# Reading a Strand Surface Through a Three-Helix Binder

What does this binder cover? A patch of strands on the target, greasy in places and acidic in others, with loops along its edge. The target is a DUF3467 domain-containing protein from a Gemmatimonadota bacterium.

Target sequence: MKKENKADGLDEATLGGYTEVHERPPAFEGSDGFPYTVSVEIETSKDLEAPYIVYLVFPRWASTGLGITGHLQTPILYREKTREQAEIAISMLKLSDIKLLLEEGIASDHDD

The strand residues include Ser39, Glu41, Tyr55, Val57, Pro59, Trp61 and His71; Glu23 and Ile68 lie in the loops. The binder is an 80-residue minibinder that lays its third helix across them.

Starting binder sequence: MKKSMSEKELRELADELAEEALESEGYESFEEAIESVLSVAREVLEELGFGEDEENRDIYRRLNYFLQLDYYLKLYRRRR

Structure prediction before any mutation:
Amino acid sequence: MKKENKADGLDEATLGGYTEVHERPPAFEGSDGFPYTVSVEIETSKDLEAPYIVYLVFPRWASTGLGITGHLQTPILYREKTREQAEIAISMLKLSDIKLLLEEGIASDHDD
Amino acid sequence: MKKSMSEKELRELADELAEEALESEGYESFEEAIESVLSVAREVLEELGFGEDEENRDIYRRLNYFLQLDYYLKLYRRRR
């Protein structure tokens, strides 16, 4: 049995599990009082050994919910040889870790 | 009676409108583009039978949400 069905092992505490159950990306209220959405970004790079880079983008919404006012992004979280490996890696990321990454981005955006 | 729109239908409509907005390329700001695209979205919803009233408020809010999110991310991805 070389193939594992990773979807069967996902739980709602991970990005993959949450998205599978709710059919939408998770959203968080940042410590700055604004709602944020989570988006996975997978890009190809020129690195032939690990051409797929993965990171998160957090669109920030106005407190009224009427418009996106900007975004935060994380550093590269994973570098993988295949897109499938990249998707698996990011899908296993826990929502609690994503919240920490969001808060790190918020802190970096505010120098007060 | 059959005045509902599934989550999938809403997401597909949002994606289609966001893609059309991206192809227009005539907007000077995100706010300008979103206002224009939301105007089109309202017309589409009205033609589908979803008037802008209290019973349909959720459909309008959800379409607004997905449309803005999809368009913002499409712009972000194009620029990188």

Poses and binding effects alike are computed, plausible perhaps, but never measured. Each design below changes the template, meaning the best design so far.

## The strand-facing side of the third helix

What happens with tyrosine in place of Phe66 and asparagine in place of Arg77, both on the binder's third helix? This design scores far below the template, which stays. In the template, Arg77 hydrogen-bonds to target Ser39 and forms a salt bridge with target Glu41, while Phe66 only grazes target Arg24. The variant has no trustworthy pose, so its contacts can't be read. Losing the positive charge opposite Glu41 may contribute, but the two mutations aren't separated.

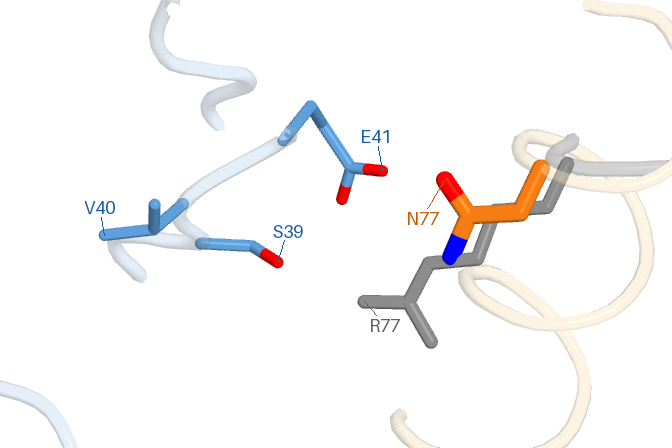
Asparagine in place of Arg77, with the old side chain gray, the new one orange and target residues Ser39, Val40 and Glu41 blue, the variant laid onto the earlier design's pose. The close-ups each come from a single predicted structure, whose polar contacts are dashed; the text counts only contacts that most of the models share.

What if valine stands in place of Gln68 and alanine in place of Tyr72? The pair makes a far poorer predicted binder, and the template is kept. Gln68 rests on target Trp61 and its side chain hydrogen-bonds to the backbone of Ile68. Tyr72 covers target Ile68, Gly70 and His71, and also hydrogen-bonds to His71. Both replacements are smaller and can't make side-chain hydrogen bonds, a likely cost, though the model settles on no pose and the blame can't be divided.

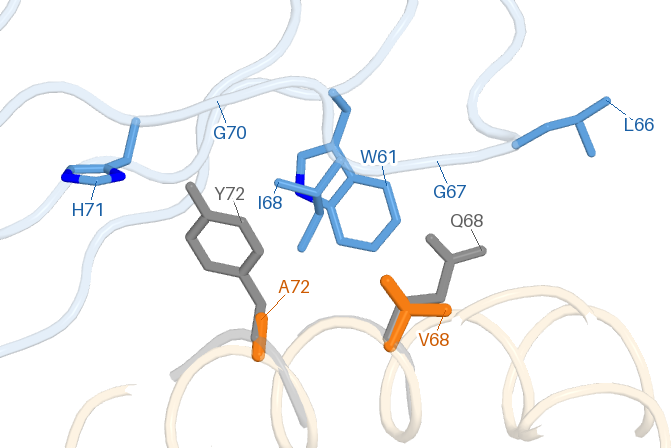
Alanine in place of Tyr72 and valine in place of Gln68, near target residues Trp61, Leu66, Gly67, Ile68, Gly70 and His71, laid onto the earlier design's pose.

Can valine in place of Tyr76 do the tyrosine's job? The mutation is predicted to be very harmful, so the template stands. Tyr76 lies against target Glu41, Val57 and His71 and hydrogen-bonds to Tyr55 and Gln73. Valine is smaller, with neither ring nor hydroxyl. Either loss could matter, and this design, left without a reliable placement, can't say which.

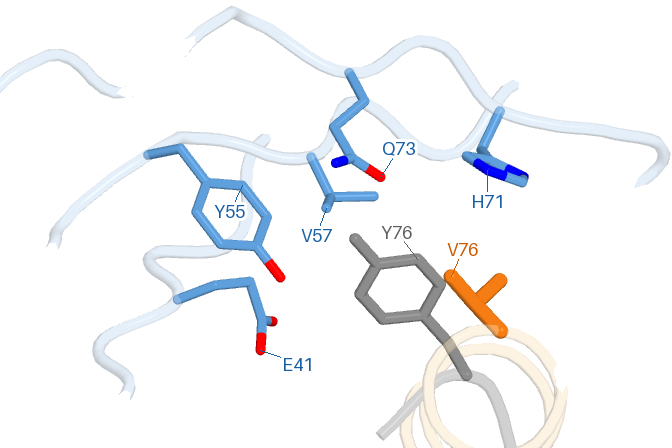
Valine in place of Tyr76, with target residues Glu41, Tyr55, Val57, His71 and Gln73.

And arginine in place of Tyr72, this time alone? The modelled interaction gets much weaker, and the template is unchanged. Arginine is long and can hydrogen-bond, but it swaps an aromatic ring for a charge beside Ile68, Gly70 and His71 of the target. That exchange probably suits the spot badly; again no dependable pose emerges to show the new contacts.

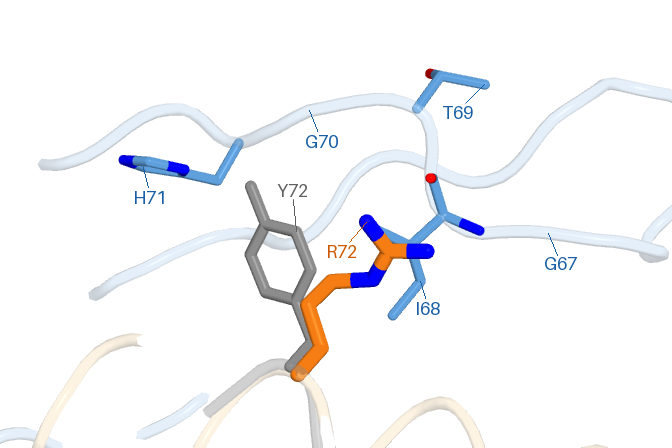
Arginine in place of Tyr72, near target residues Gly67, Ile68, Thr69, Gly70 and His71, laid onto the earlier design's pose.

## From the C-terminal loop back along the third helix

Arg80 sits in the binder's closing loop. What does asparagine in its place do? It scores below the template, which is retained. Arg80 forms salt bridges with target Glu41 and Glu43 and hydrogen-bonds to Tyr55; Asn80 holds no steady contact. The binder also shifts: Arg11 loses its bond to the backbone of target Glu23, and binder Asp58 comes near that same glutamate, like charge to like. The missing positive charge is a reasonable suspect.

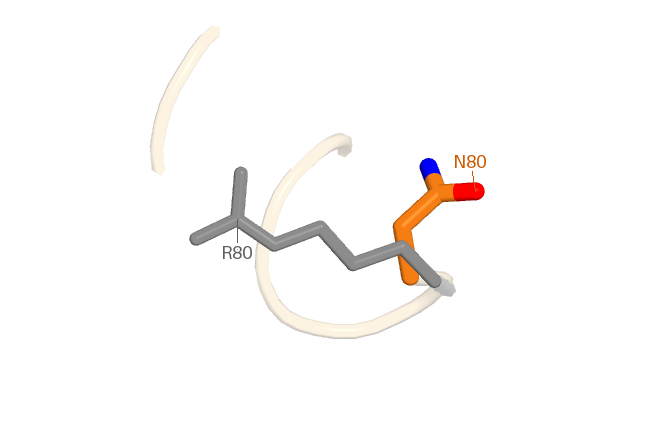
Asparagine in place of Arg80, the old binder laid onto the new pose, with no target residue close enough to be drawn.

Would lysine in place of Arg80, which keeps the charge, serve? It too is a poorer predicted binder, and the template remains. Lys80 still pairs with target Glu43 and hydrogen-bonds to Tyr55, but its contact with Glu41 is gone. Perhaps lysine's single amine engages two acids less well than arginine's broader charged group.

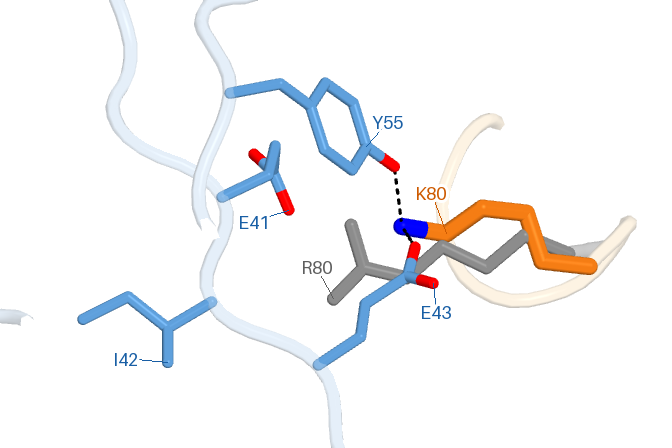
Lysine in place of Arg80, with target residues Glu41, Ile42, Glu43 and Tyr55.

How does phenylalanine in place of Gln68 fare beside the target's Trp61? It scores far below the template, which carries on. A ring near tryptophan sounds attractive, yet Phe68 can't replace the glutamine's hydrogen bond to the backbone of Ile68. That loss, or the added bulk, may be the trouble; the model offers no firm pose to decide.

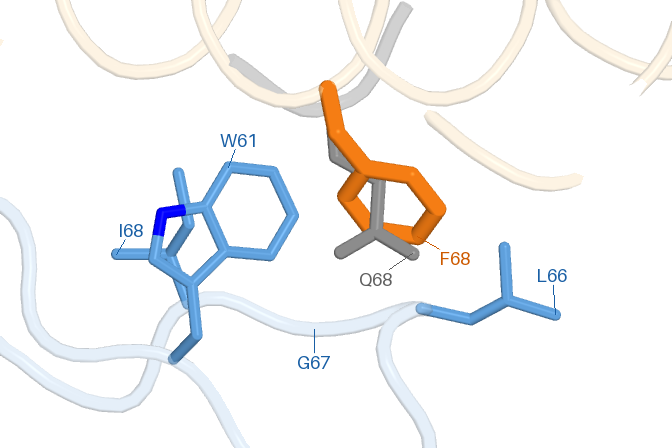
Phenylalanine in place of Gln68, with target residues Trp61, Leu66, Gly67 and Ile68.

What does glutamate in place of Arg77 do? The mutation is predicted to be severely harmful, and the template holds. Where Arg77 pairs with target Glu41, Glu77 would bring a second negative charge. Repulsion is the natural inference, although no pose is secure enough to show it.

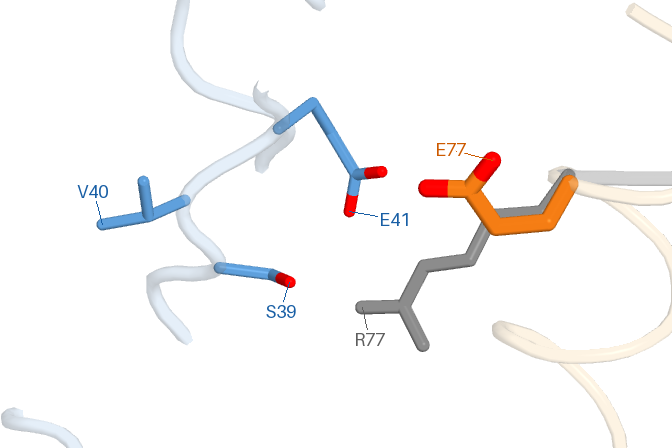
Glutamate in place of Arg77, near target residues Ser39, Val40 and Glu41, laid onto the earlier design's pose.

Could leucine in place of Arg80 work through greasy contact instead? This is a far poorer predicted binder, so nothing is carried forward. Leu80 finds no steady partner. The binder moves, with Phe30 and Glu31 reaching target Gly67 and Leu66, while Tyr76 loses its contact with Glu41 and its hydrogen bond to Tyr55. An uncharged side chain probably has little to offer two glutamates.

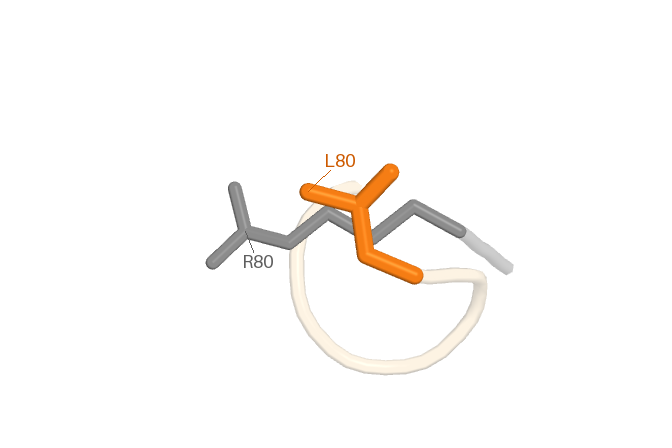
Leucine in place of Arg80, the old binder laid onto the new pose, with no target residue close enough to be drawn.

## Along the length of the third helix

What follows from threonine in place of Leu69 together with asparagine in place of Tyr76? The modelled interaction gets much weaker, and the template stays put. Leu69 had rested on target Pro59 and Trp61; Thr69 makes only glancing contacts there, and Asn76 merely brushes His71. The pose shifts as well, and Leu73 loses Ser39. Two larger, greasier side chains have become small polar ones, a plausible cause, but their shares can't be told apart.

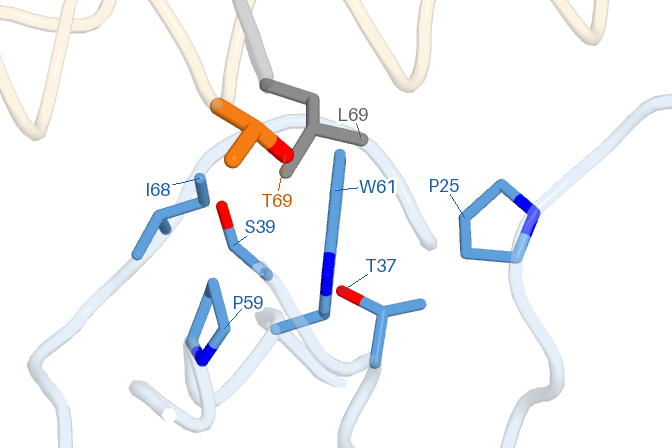
Threonine in place of Leu69, with target residues Pro25, Thr37, Ser39, Pro59, Trp61 and Ile68.

What about glutamate in place of Gln68 with phenylalanine in place of Leu69? The pair scores below the template, which is not replaced. Yet Glu68 keeps the contact with target Trp61 and the hydrogen bond to the backbone of Ile68, and Phe69 adds Pro25 and Thr37 to its neighbors. The contacts don't explain the drop.

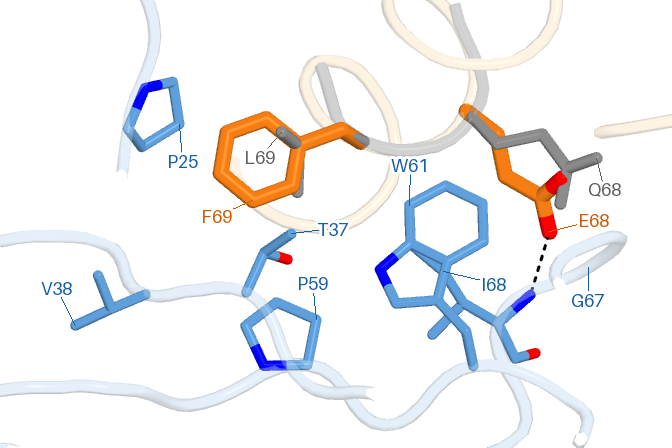
Phenylalanine in place of Leu69 and glutamate in place of Gln68, with target residues Pro25, Thr37, Val38, Pro59, Trp61, Gly67 and Ile68.

Arg62, near the start of the third helix, has no steady partner. What does glutamate in its place do? It is a better predicted binder and becomes the new template. Glu62 forms a salt bridge with target Arg24, and binder Phe66 now leans on that arginine too. Opposite charges meeting is the simple reading, even though binder Glu7 now lies close to target Glu23.

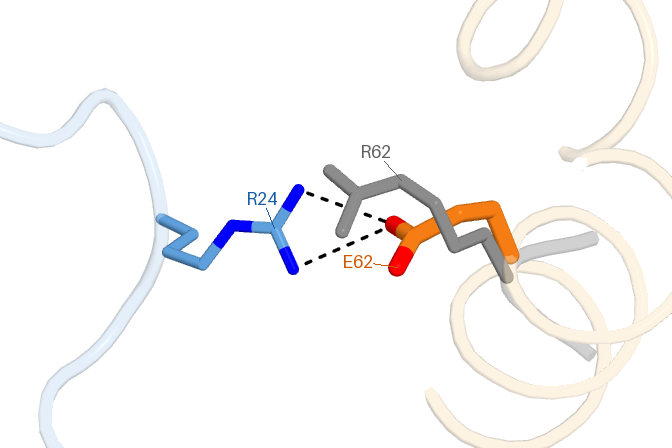
Glutamate in place of Arg62, with target residue Arg24.

Is lysine in place of Leu73 acceptable against the strands? It is predicted to be very harmful, and the template with Glu62 remains. Leu73 touches target Ser39. Lysine puts a charge where a greasy side chain had been, which may be costly here, but the pose is too uncertain to reveal its contacts.

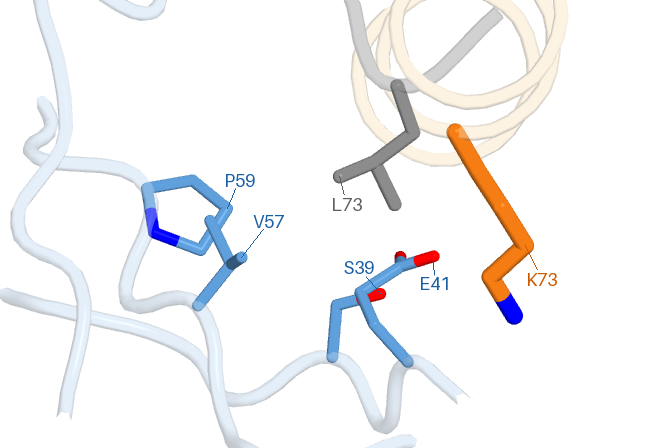
Lysine in place of Leu73, with target residues Ser39, Glu41, Val57 and Pro59.

## The first helix, beside target residues 22 to 24

Arg11, on the first helix, now bonds to target Glu23 through both a salt bridge and the backbone. What does tyrosine in its place do? It scores above the template and takes over that role. Tyr11 has no steady contact at all. Elsewhere, binder Asn64 gains a hydrogen bond to the backbone of target Leu66, Gln68 reaches Ile68, and Glu7 no longer crowds Glu23. These changes don't plainly account for the gain.

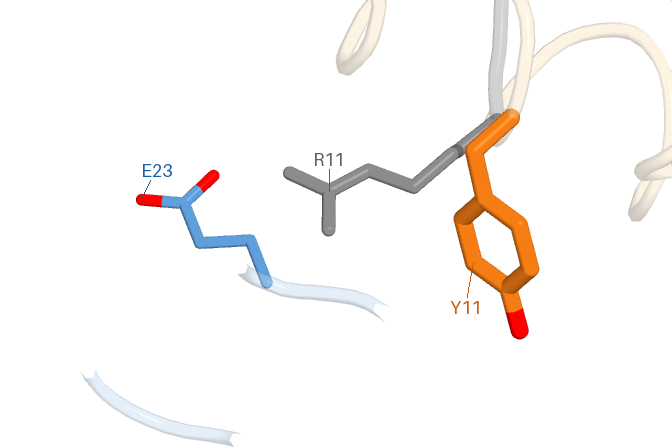
Tyrosine in place of Arg11, with target residue Glu23.

Glu7 now forms a salt bridge with target Arg24. What happens with asparagine in its place? The modelled interaction gets weaker, so the template keeps Glu7. Asn7 lies against target Glu23 instead, and Gln68 loses its hydrogen bond to the backbone of Ile68. Giving up the charge that paired with Arg24 is a likely part of the cost.

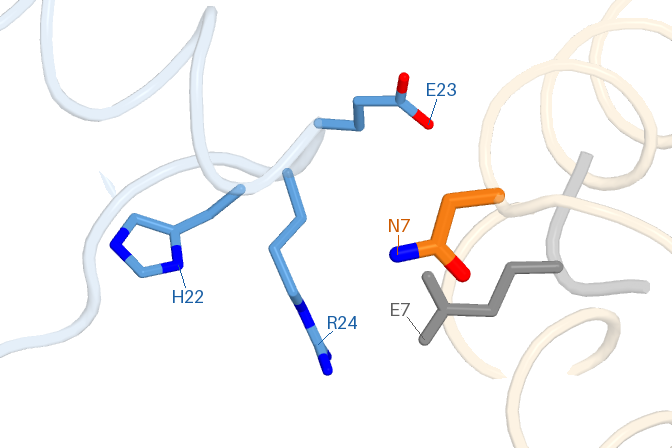
Asparagine in place of Glu7, with target residues His22, Glu23 and Arg24.

What if the same asparagine in place of Glu7 is joined by phenylalanine in place of Tyr65? This pair is a better predicted binder and becomes the template. Phe65 keeps target Arg24 and Trp61 and adds Pro25 and Thr37. The side chain of Asn7 hydrogen-bonds to the backbone of His22, and the backbone of Lys8 bonds to Glu23. Since Asn7 alone does worse, Phe65 appears to make the difference in its company, perhaps through greasier contact; Phe65 alone is untested.

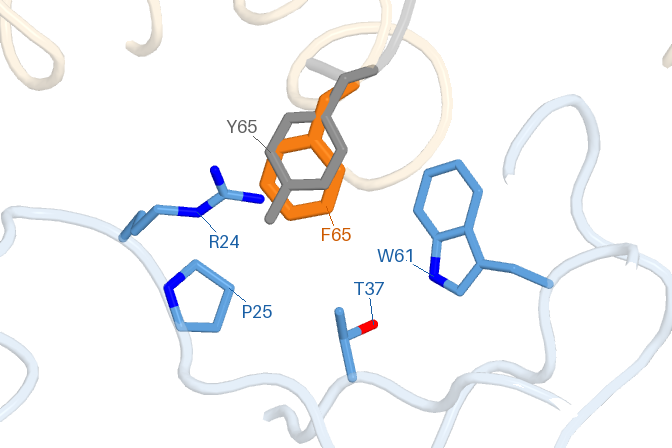
Phenylalanine in place of Tyr65, with target residues Arg24, Pro25, Thr37 and Trp61.

## The second helix and its surroundings

Does serine in place of Asp53, in the loop after the second helix, matter? It is predicted to be harmless, scoring about level with the template, which stays. Neither side chain holds a steady contact with the target, which fits the lack of change.

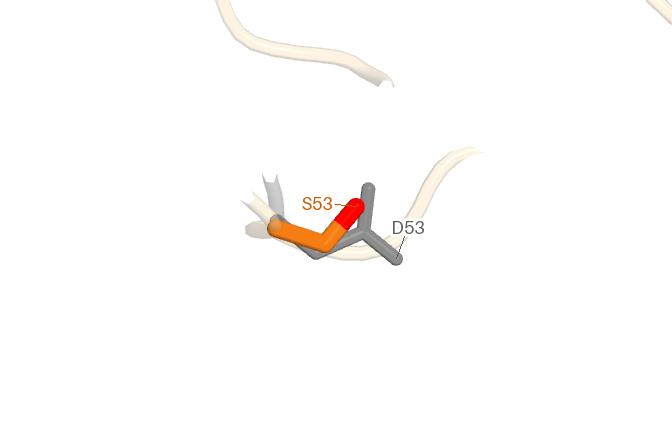
Serine in place of Asp53, with no target residue close enough to be drawn.

What of arginine in place of Val44, on the second helix, with phenylalanine in place of Tyr76? The score is about the same, and the template is retained. Position 44 touches nothing steadily either way. Phe76 loses the hydrogen bonds to target Tyr55 and Gln73 but still covers Glu41, Val57 and His71, and now Tyr55. The ring probably matters more than the hydroxyl, unless Arg44 offsets a loss.

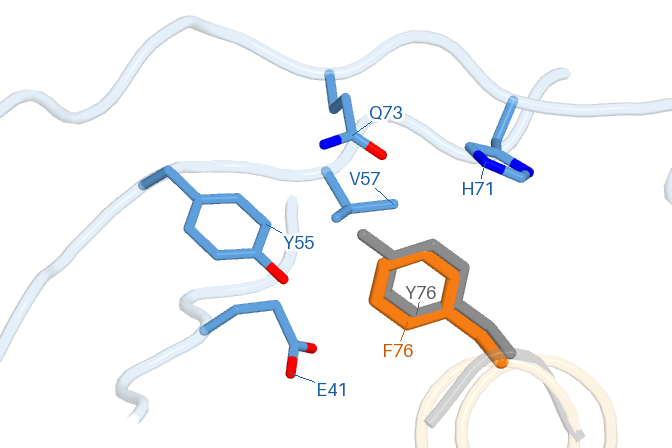
Phenylalanine in place of Tyr76, with target residues Glu41, Tyr55, Val57, His71 and Gln73.

And tyrosine in place of Phe30, also on the second helix? The prediction is essentially unchanged, so the template keeps Phe30. Either side chain just skims target Ile68, and an added hydroxyl at so light a contact would be expected to change little.

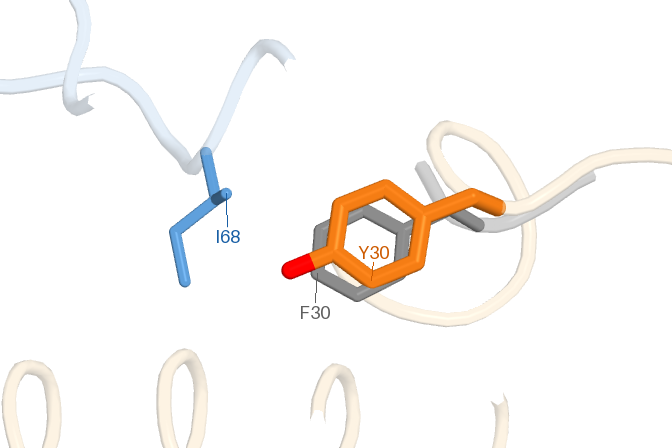
Tyrosine in place of Phe30, with target residue Ile68.

The best design overall is therefore the one carrying Asn7, Tyr11, Glu62 and Phe65, and it scores far above the starting binder.

Final binder sequence: MKKSMSNKELYELADELAEEALESEGYESFEEAIESVLSVAREVLEELGFGEDEENRDIYRELNFFLQLDYYLKLYRRRR

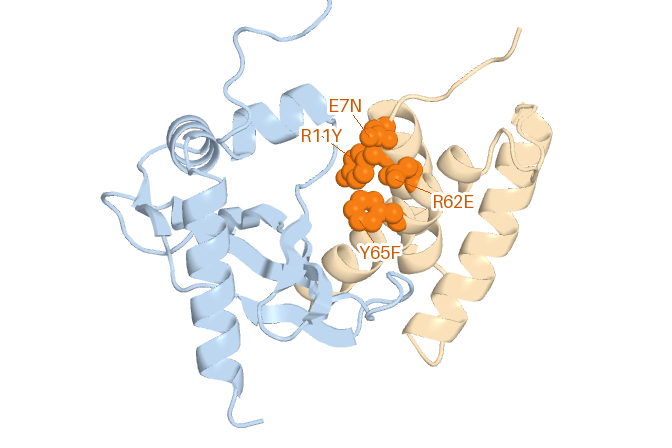
The whole final complex, with the target pale blue, the binder pale orange and the side chains that differ from the start shown as orange spheres.

## What this target wants from a binder

The predictions favor a third helix that matches the target's strands stretch by stretch. Beside Glu41 and Glu43 they favor arginine at binder positions 77 and 80: glutamate at 77 is far worse, and even lysine at 80 loses ground. Position 76 seems to need an aromatic ring, and position 72 favors tyrosine over arginine. Leucine suits 73 better than lysine does. Glutamine is the best choice tried at 68, and leucine at 69, although the evidence at 69 comes only from paired mutations.

Near Arg24, an acid at position 62 is favored. Phenylalanine at 65 looks useful alongside Asn7, whereas Asn7 without it is predicted to hurt. Tyrosine at 11 helps for reasons the contacts leave open. What to avoid is acid facing the target's glutamates, small side chains replacing the central tyrosines, and charge replacing the greasy contact at 73. Positions 30 and 53, at or beyond the edge, tolerate the single changes tried.